# Substitutions in a nanobody directed at succinyl-diaminopimelate desuccinylase

A surface that mixes hydrophobic and charged groups poses a chemical problem: a binder must cover the former without stripping water from the latter and leaving them unpaired. This site on Reinekea succinyl-diaminopimelate desuccinylase is such a surface, built from strands and neighbouring loops. None of the binders described here has been made or assayed, and both their structures and their binding effects are predictions.

Target sequence: MSNAPDIEIYIQELSTDRAIAWLESIFSEVKVAQKKKGMPKKAQPLTINWQGATIPAVVFEDVVPGFTSIWLDSPSLPWSDDRECASAAAQFLDLTVRVTAGSWQQDDNGDAWIEVLPNGSTHEISWKTD

Starting nanobody (VHH): QVQLVESGGGLVQPGGSLRLSCAASGFSIRYYGMNWVRQPPGKGLEWVSGIEALGDKTTYADSVEGRFTIIRDNDKKMVYLQMTSLKTEDTAVYYCAREKDFFDDSDDPELDVEGQGTQVTVSS

Predicted structure:
């Protein structure tokens, strides 16, 4: 059931192969899924089987230039929110990760972000993703 | 919690224009097909327009093609319906709807209609 927020994080310079390897280190089964009709060439859908559920996921290289997004759609993930997930990713991958800071406010123009570094430090940034 | 909140409806004369907004929360709209459906007075729901998951391909019902434009802003989690050349037949409550199942690649996917809608009335 999709009553909880999904997780979406943006990782600097991440390849799809490395993204899958990281997800495999966490989840018991990660499979490449068949692309949907009309899907961008750099978007790779996945299925993750975790605790008896099938979780849809997408790895999307250059969703913003120089950044790869990882999206996971489940209420039952090892992380409680985007920031917790971003910290795990940054540490494991040794890469900079960004998450939205205020995405739930309707009038937010979408340029307030939190940047998470591999050493665990965080800071607020302004980032235009259009 | 997944929410879709429609706004921007109103009373407009035939030939007029209106832009509807759909504010999404609790999920990332980039990854789902997003749609507009409408309910004319005394009738059931009819599909109006859709935009594909992850891409920019748009589709329209024959009755609105060339007059309506669906627009998605992934970062702001907004879906819009730009309506022009409005006709009295466009009078309806308009709802924003998400595809129910991410993996459904059929031409006729099930949609979740969850908002209260926004009323559009086209009257001279």

Numbering is sequential along each chain and follows no antibody scheme. Each design derives from the parent sequence, meaning the best so far.

## Y32H

Y32H is predicted to enhance affinity. Binder Tyr32 lies against target Trp71 and hydrogen-bonds to target Asp73; histidine keeps only the tryptophan contact, while binder Val2 gains target Pro5. These contacts do not clearly explain the improvement. Y32H joins the parent sequence.

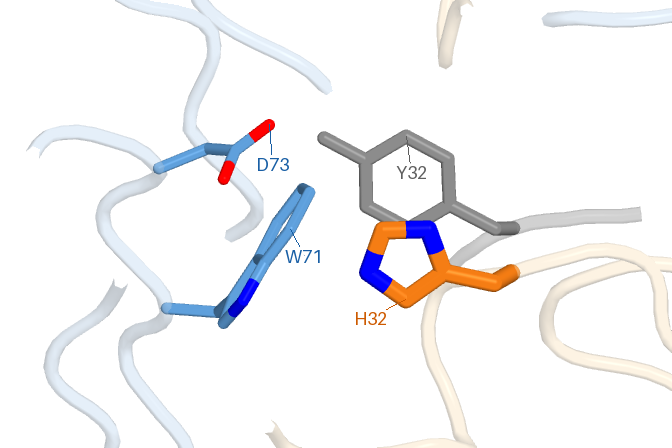
Y32H, with the old side chain in gray, the new in orange, and target Trp71 and Asp73 in blue. Only one of the repeated predictions is pictured each time, with dashes for its possible hydrogen bonds; the discussion ignores those that don't recur across predictions.

## Y31F

If Y31F is tested, it should come out far behind the parent sequence. Both rings rest on target Glu8, Val58 and Trp71, but phenylalanine cannot make tyrosine's hydrogen bonds to target Glu8 and Ser69. Removing the hydroxyl probably leaves these polar groups covered without a partner.

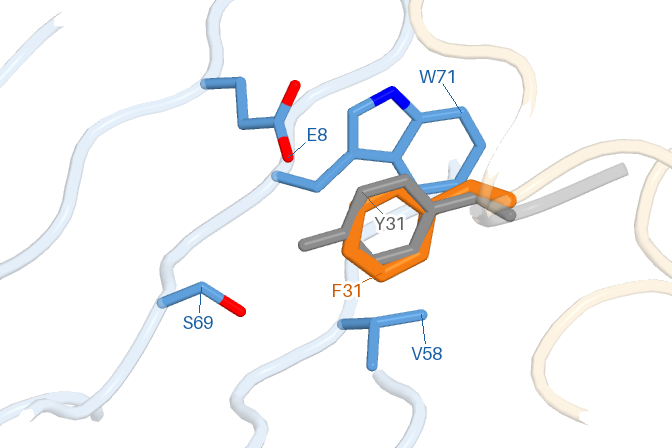
Y31F beside target Glu8, Val58, Ser69 and Trp71.

## L54Y

L54Y leaves the binder's predicted hold looser than that of the parent sequence. Tyrosine retains leucine's contacts with target Met39, Pro40 and Phe60 but loses Val58, and binder Phe102 loses target Pro45. The larger, more polar side chain may fit this hydrophobic patch poorly.

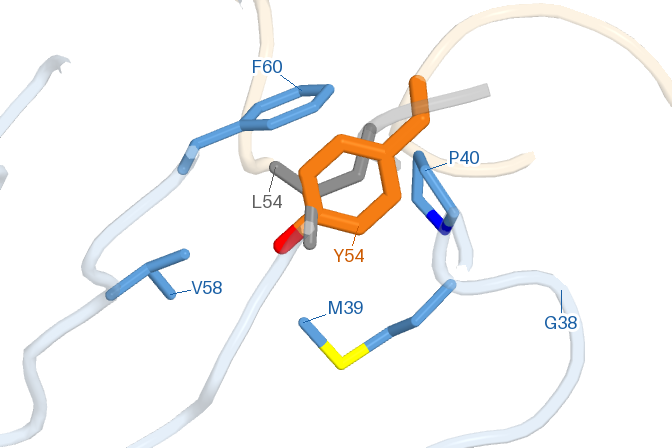
L54Y among target Met39, Pro40, Val58 and Phe60.

## S28H

Relative to the parent sequence, S28H makes the modelled interaction neither stronger nor weaker. Histidine preserves serine's backbone hydrogen bond to target Asp6 and its bond to target Glu8. Added packing against Asp6 and a hydrogen bond to target Asp82 bring no evident benefit, so serine stays.

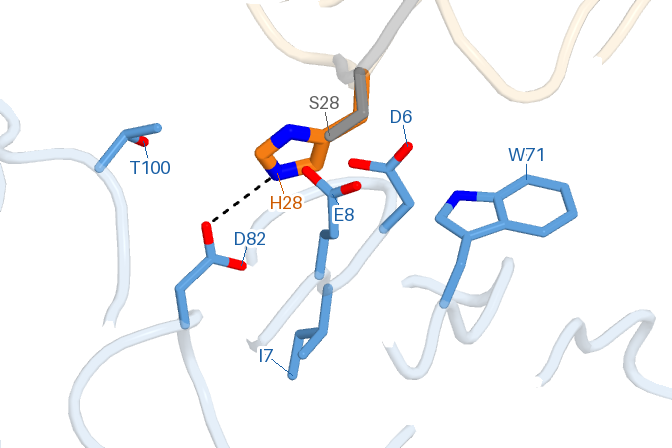
S28H near target Asp6, Glu8 and Asp82.

## R30Y

R30Y is classified, by prediction, as strongly affinity-reducing. Binder Arg30 forms a salt bridge with target Glu8, hydrogen-bonds to target Tyr10, and lies along target Phe60 and Val63. Tyrosine keeps only Phe60, suggesting that a ring cannot replace arginine's charge and reach.

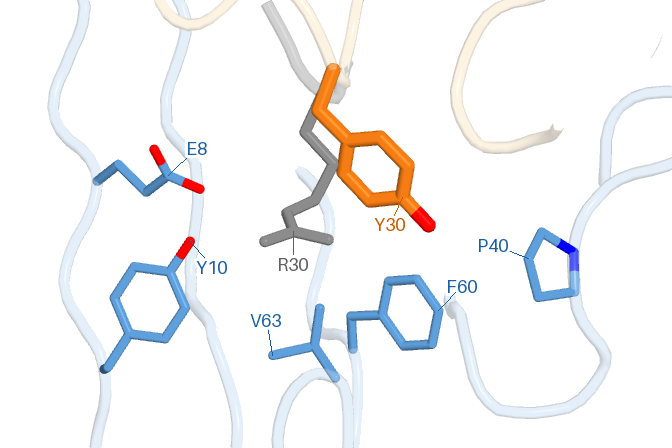
R30Y with target Glu8, Tyr10, Phe60 and Val63.

## D105L

In a test, D105L should fall far behind the parent sequence. Aspartate only grazes target Lys36 and Lys37, as leucine does Lys37 and Gly38. Elsewhere, binder Arg30 loses target Phe60, binder His32 loses target Trp71, and binder Phe103 trades target Thr47 for Met39. A negative charge near the lysines may help position the binder despite little direct contact.

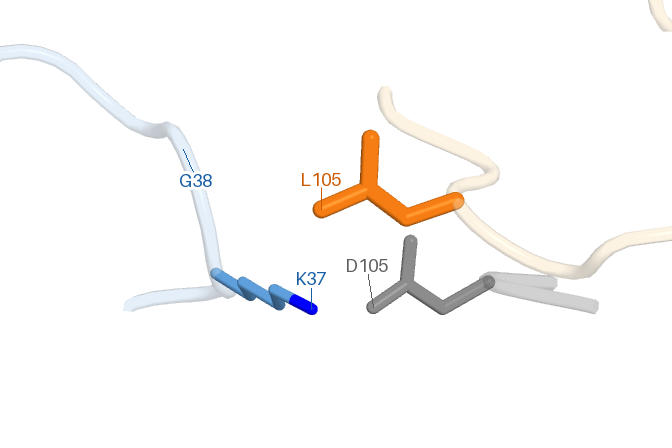
D105L near target Lys37 and Gly38, with the old binder laid onto the new pose.

## E52T

E52T leaves the computed hold about as it was. Glutamate brushes target Lys37 and Gly38, whereas threonine makes no lasting contact. Among other changes, binder Phe103 gains target Met39 and Pro40 while binder Leu54 loses target Met39 and Phe60. These effects may cancel, and glutamate is retained.

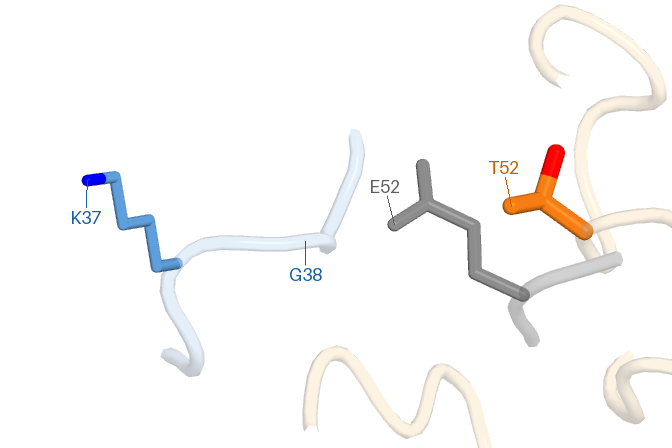
E52T beside target Lys37 and Gly38.

## Y31E

Relative to the parent sequence, Y31E makes the predicted interaction much weaker. No reliable pose emerges, so the new contacts are unknown. Glutamate removes the ring that covers target Val58 and Trp71 and would plausibly repel target Glu8.

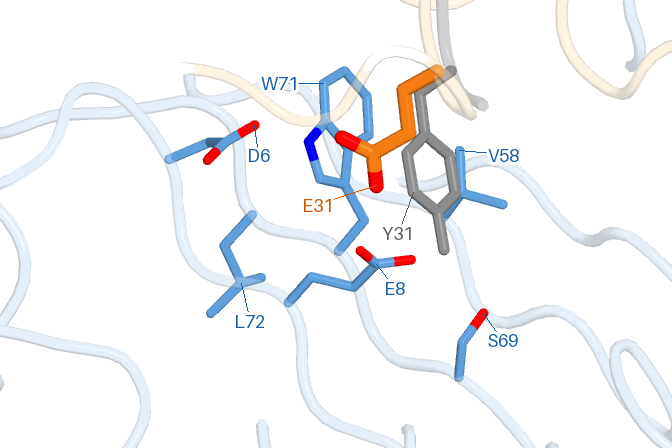
Y31E laid onto the earlier pose, near target Glu8, Val58, Ser69 and Trp71.

## G26T

The prediction classes G26T as affinity-enhancing. Glycine scarcely reaches target Pro5 and Asp6, while threonine settles against Pro5, which binder Val2 releases. Binder Asp105 also gains packing with target Lys37, although binder Arg30 loses target Phe60. A small side chain meeting the nonpolar proline ring may account for the gain. The parent sequence now carries G26T+Y32H.

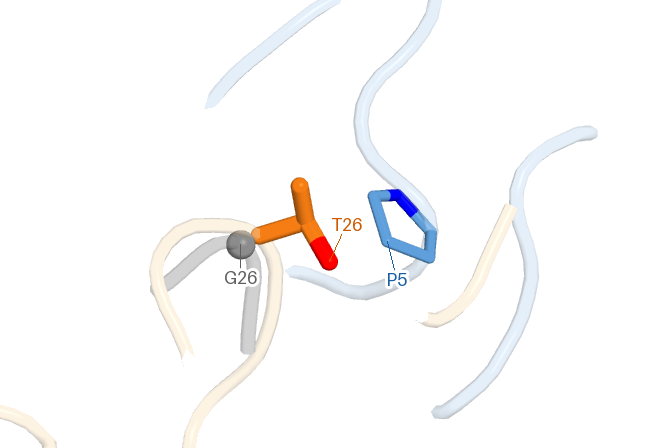
G26T beside target Pro5.

## H32Y

If the reversion H32Y is tested, it should trail the parent sequence. Tyrosine keeps the contact with target Trp71 and restores the hydrogen bond to target Asp73, and binder Glu99 gains a salt bridge with target Lys36. Histidine is nevertheless preferred in both backgrounds, perhaps because these polar pairings do not repay the cost of shedding water.

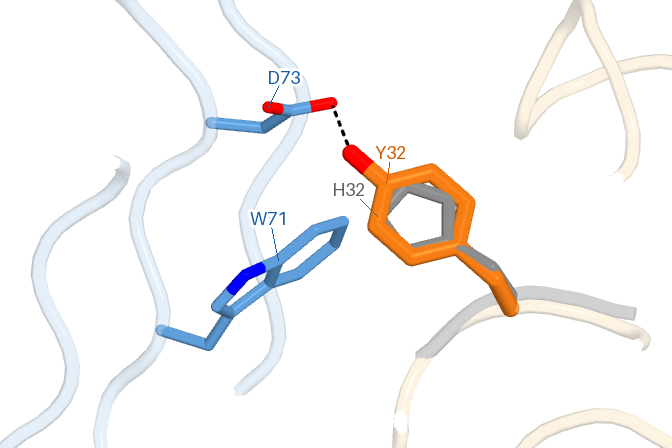
H32Y with target Trp71 and Asp73.

## S28K

S28K leaves the expected hold essentially unchanged. Lysine keeps the backbone bond to target Asp6, gives up serine's hydrogen bond to target Glu8, touches target Trp71, and forms salt bridges with target Asp6 and Asp82. Restraining and desolvating a flexible charged side chain may offset these additions. Serine remains.

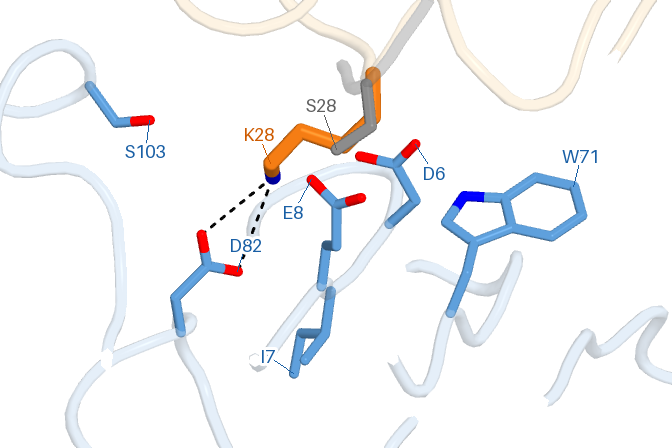
S28K among target Asp6, Glu8, Trp71 and Asp82.

## F102L

Compared with the parent sequence, F102L makes the modelled interaction far weaker. Binder Phe102 nestles among target Pro45, Pro56, Val58 and Trp71, with a backbone hydrogen bond to target Lys36. Leucine reaches only target Met39 and Trp71 and loses that bond. The broad, flat ring appears necessary to fill this hydrophobic region and seat the loop.

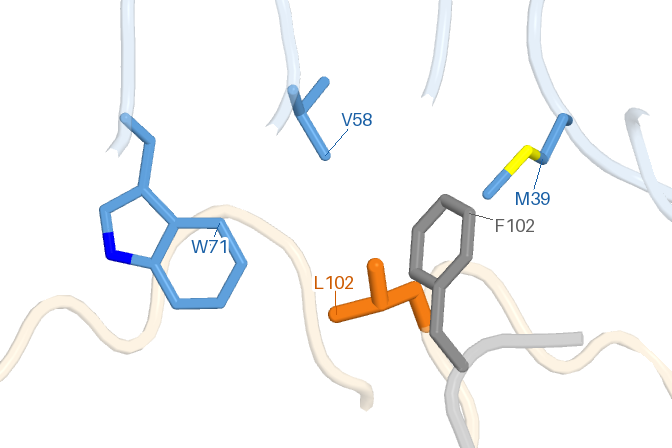
F102L near target Met39, Val58 and Trp71, with the old binder laid onto the new pose.

## L54V

L54V is predicted to be affinity-neutral. Of leucine's target partners, Met39, Pro40 and Phe60, valine keeps only Pro40. The pose shifts, and binder Phe103 moves from target Ala33 and Pro56 to Met39 and Pro40, possibly compensating for the shorter side chain. Leucine is kept.

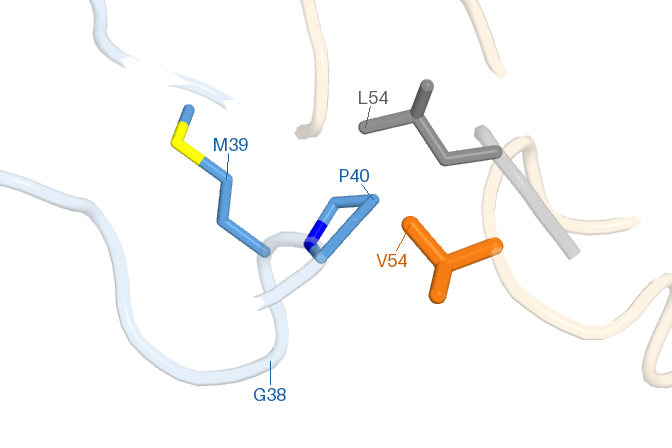
L54V near target Gly38, Met39 and Pro40, with the old binder laid onto the new pose.

## A53V

If tested, A53V should finish behind the parent sequence. Alanine lightly touches target Lys36, while valine finds no stable partner. The binder shifts, gaining some contacts but separating its His32 from target Trp71 and its Leu54 from target Met39 and Phe60. The extra bulk may disturb how the loop sits.

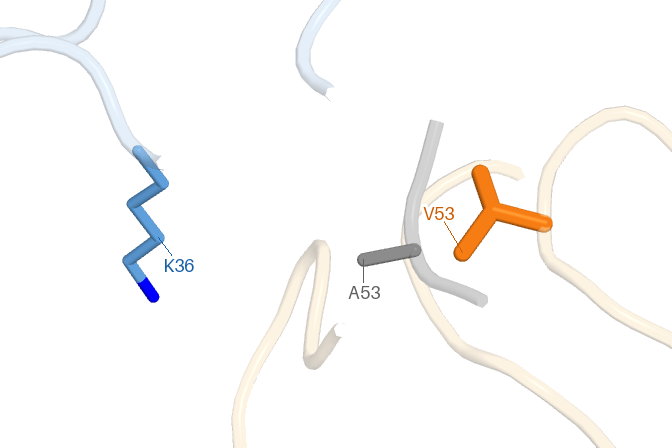
A53V beside target Lys36.

## S28I

S28I leaves the predicted hold much looser than that of the parent sequence. Serine bonds to target Asp6 and Glu8, but the isoleucine variant cannot be placed with confidence. Because histidine and lysine are tolerated, size alone is an unlikely cause; a nonpolar, β-branched residue may suit this acidic patch poorly.

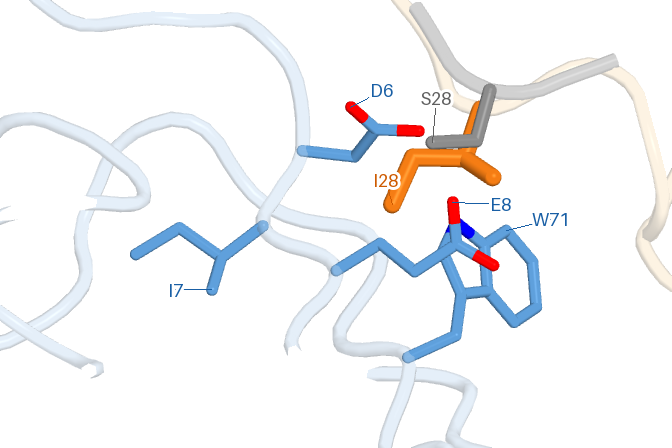
S28I laid onto the earlier pose, near target Asp6, Ile7, Glu8 and Trp71.

## F102Y

Relative to the parent sequence, F102Y makes the computed interaction weaker. Tyrosine preserves the backbone bond to target Lys36 and the contacts with target Pro56, Val58 and Trp71, but loses Pro45. The hydroxyl probably fits badly in these nonpolar surroundings, although the penalty is smaller than for leucine.

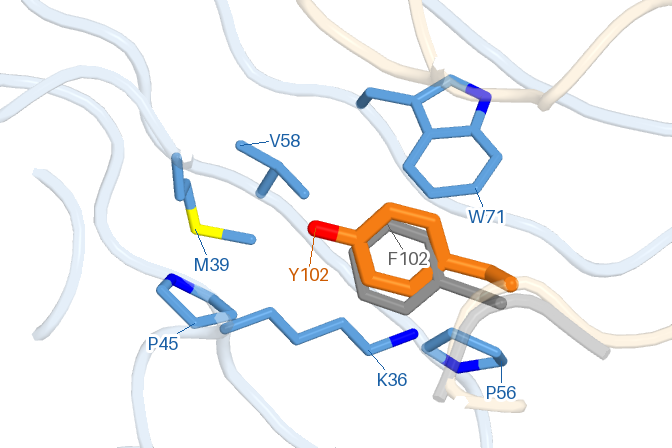
F102Y among target Lys36, Pro45, Pro56, Val58 and Trp71.

## G26T+Y32H

The best design overall is G26T+Y32H, which is predicted to bind far better than the starting nanobody and has a confidently modelled interface.

Final sequence: QVQLVESGGGLVQPGGSLRLSCAASTFSIRYHGMNWVRQPPGKGLEWVSGIEALGDKTTYADSVEGRFTIIRDNDKKMVYLQMTSLKTEDTAVYYCAREKDFFDDSDDPELDVEGQGTQVTVSS

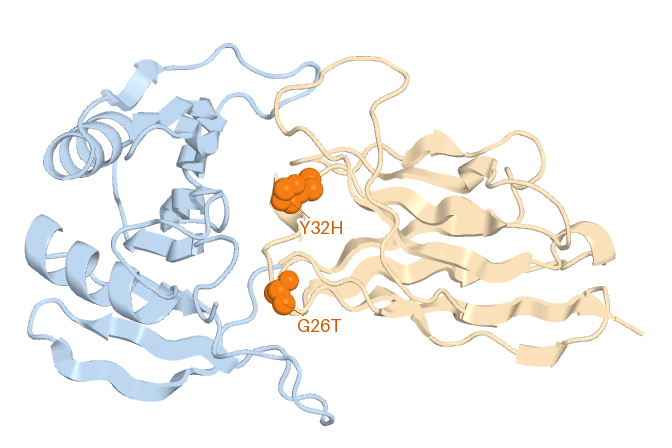
The final complex, with the target in pale blue, the binder in pale orange and the G26T+Y32H side chains as orange spheres.

## What the target asks of a binder

The predictions favor an interface carried by binder Arg30, Tyr31 and Phe102. Arginine supplies a positive charge for target Glu8, tyrosine combines ring packing with a hydroxyl for target Glu8 and Ser69, and phenylalanine offers a nonpolar ring to target Pro45, Pro56, Val58 and Trp71. Binder Asp105 is strongly preferred to leucine beside the target's lysine-bearing loop.

Around this core, the favored binder has threonine at 26, histidine at 32, a polar residue at 28, a small one at 53 and an aliphatic one at 54. The predictions argue against removing the hydroxyl or introducing an acid at 31, replacing Arg30 or Leu54 with tyrosine, placing isoleucine at 28, enlarging Ala53, or altering the ring at 102. Extra hydrogen bonds and salt bridges at the periphery do not by themselves improve predicted binding.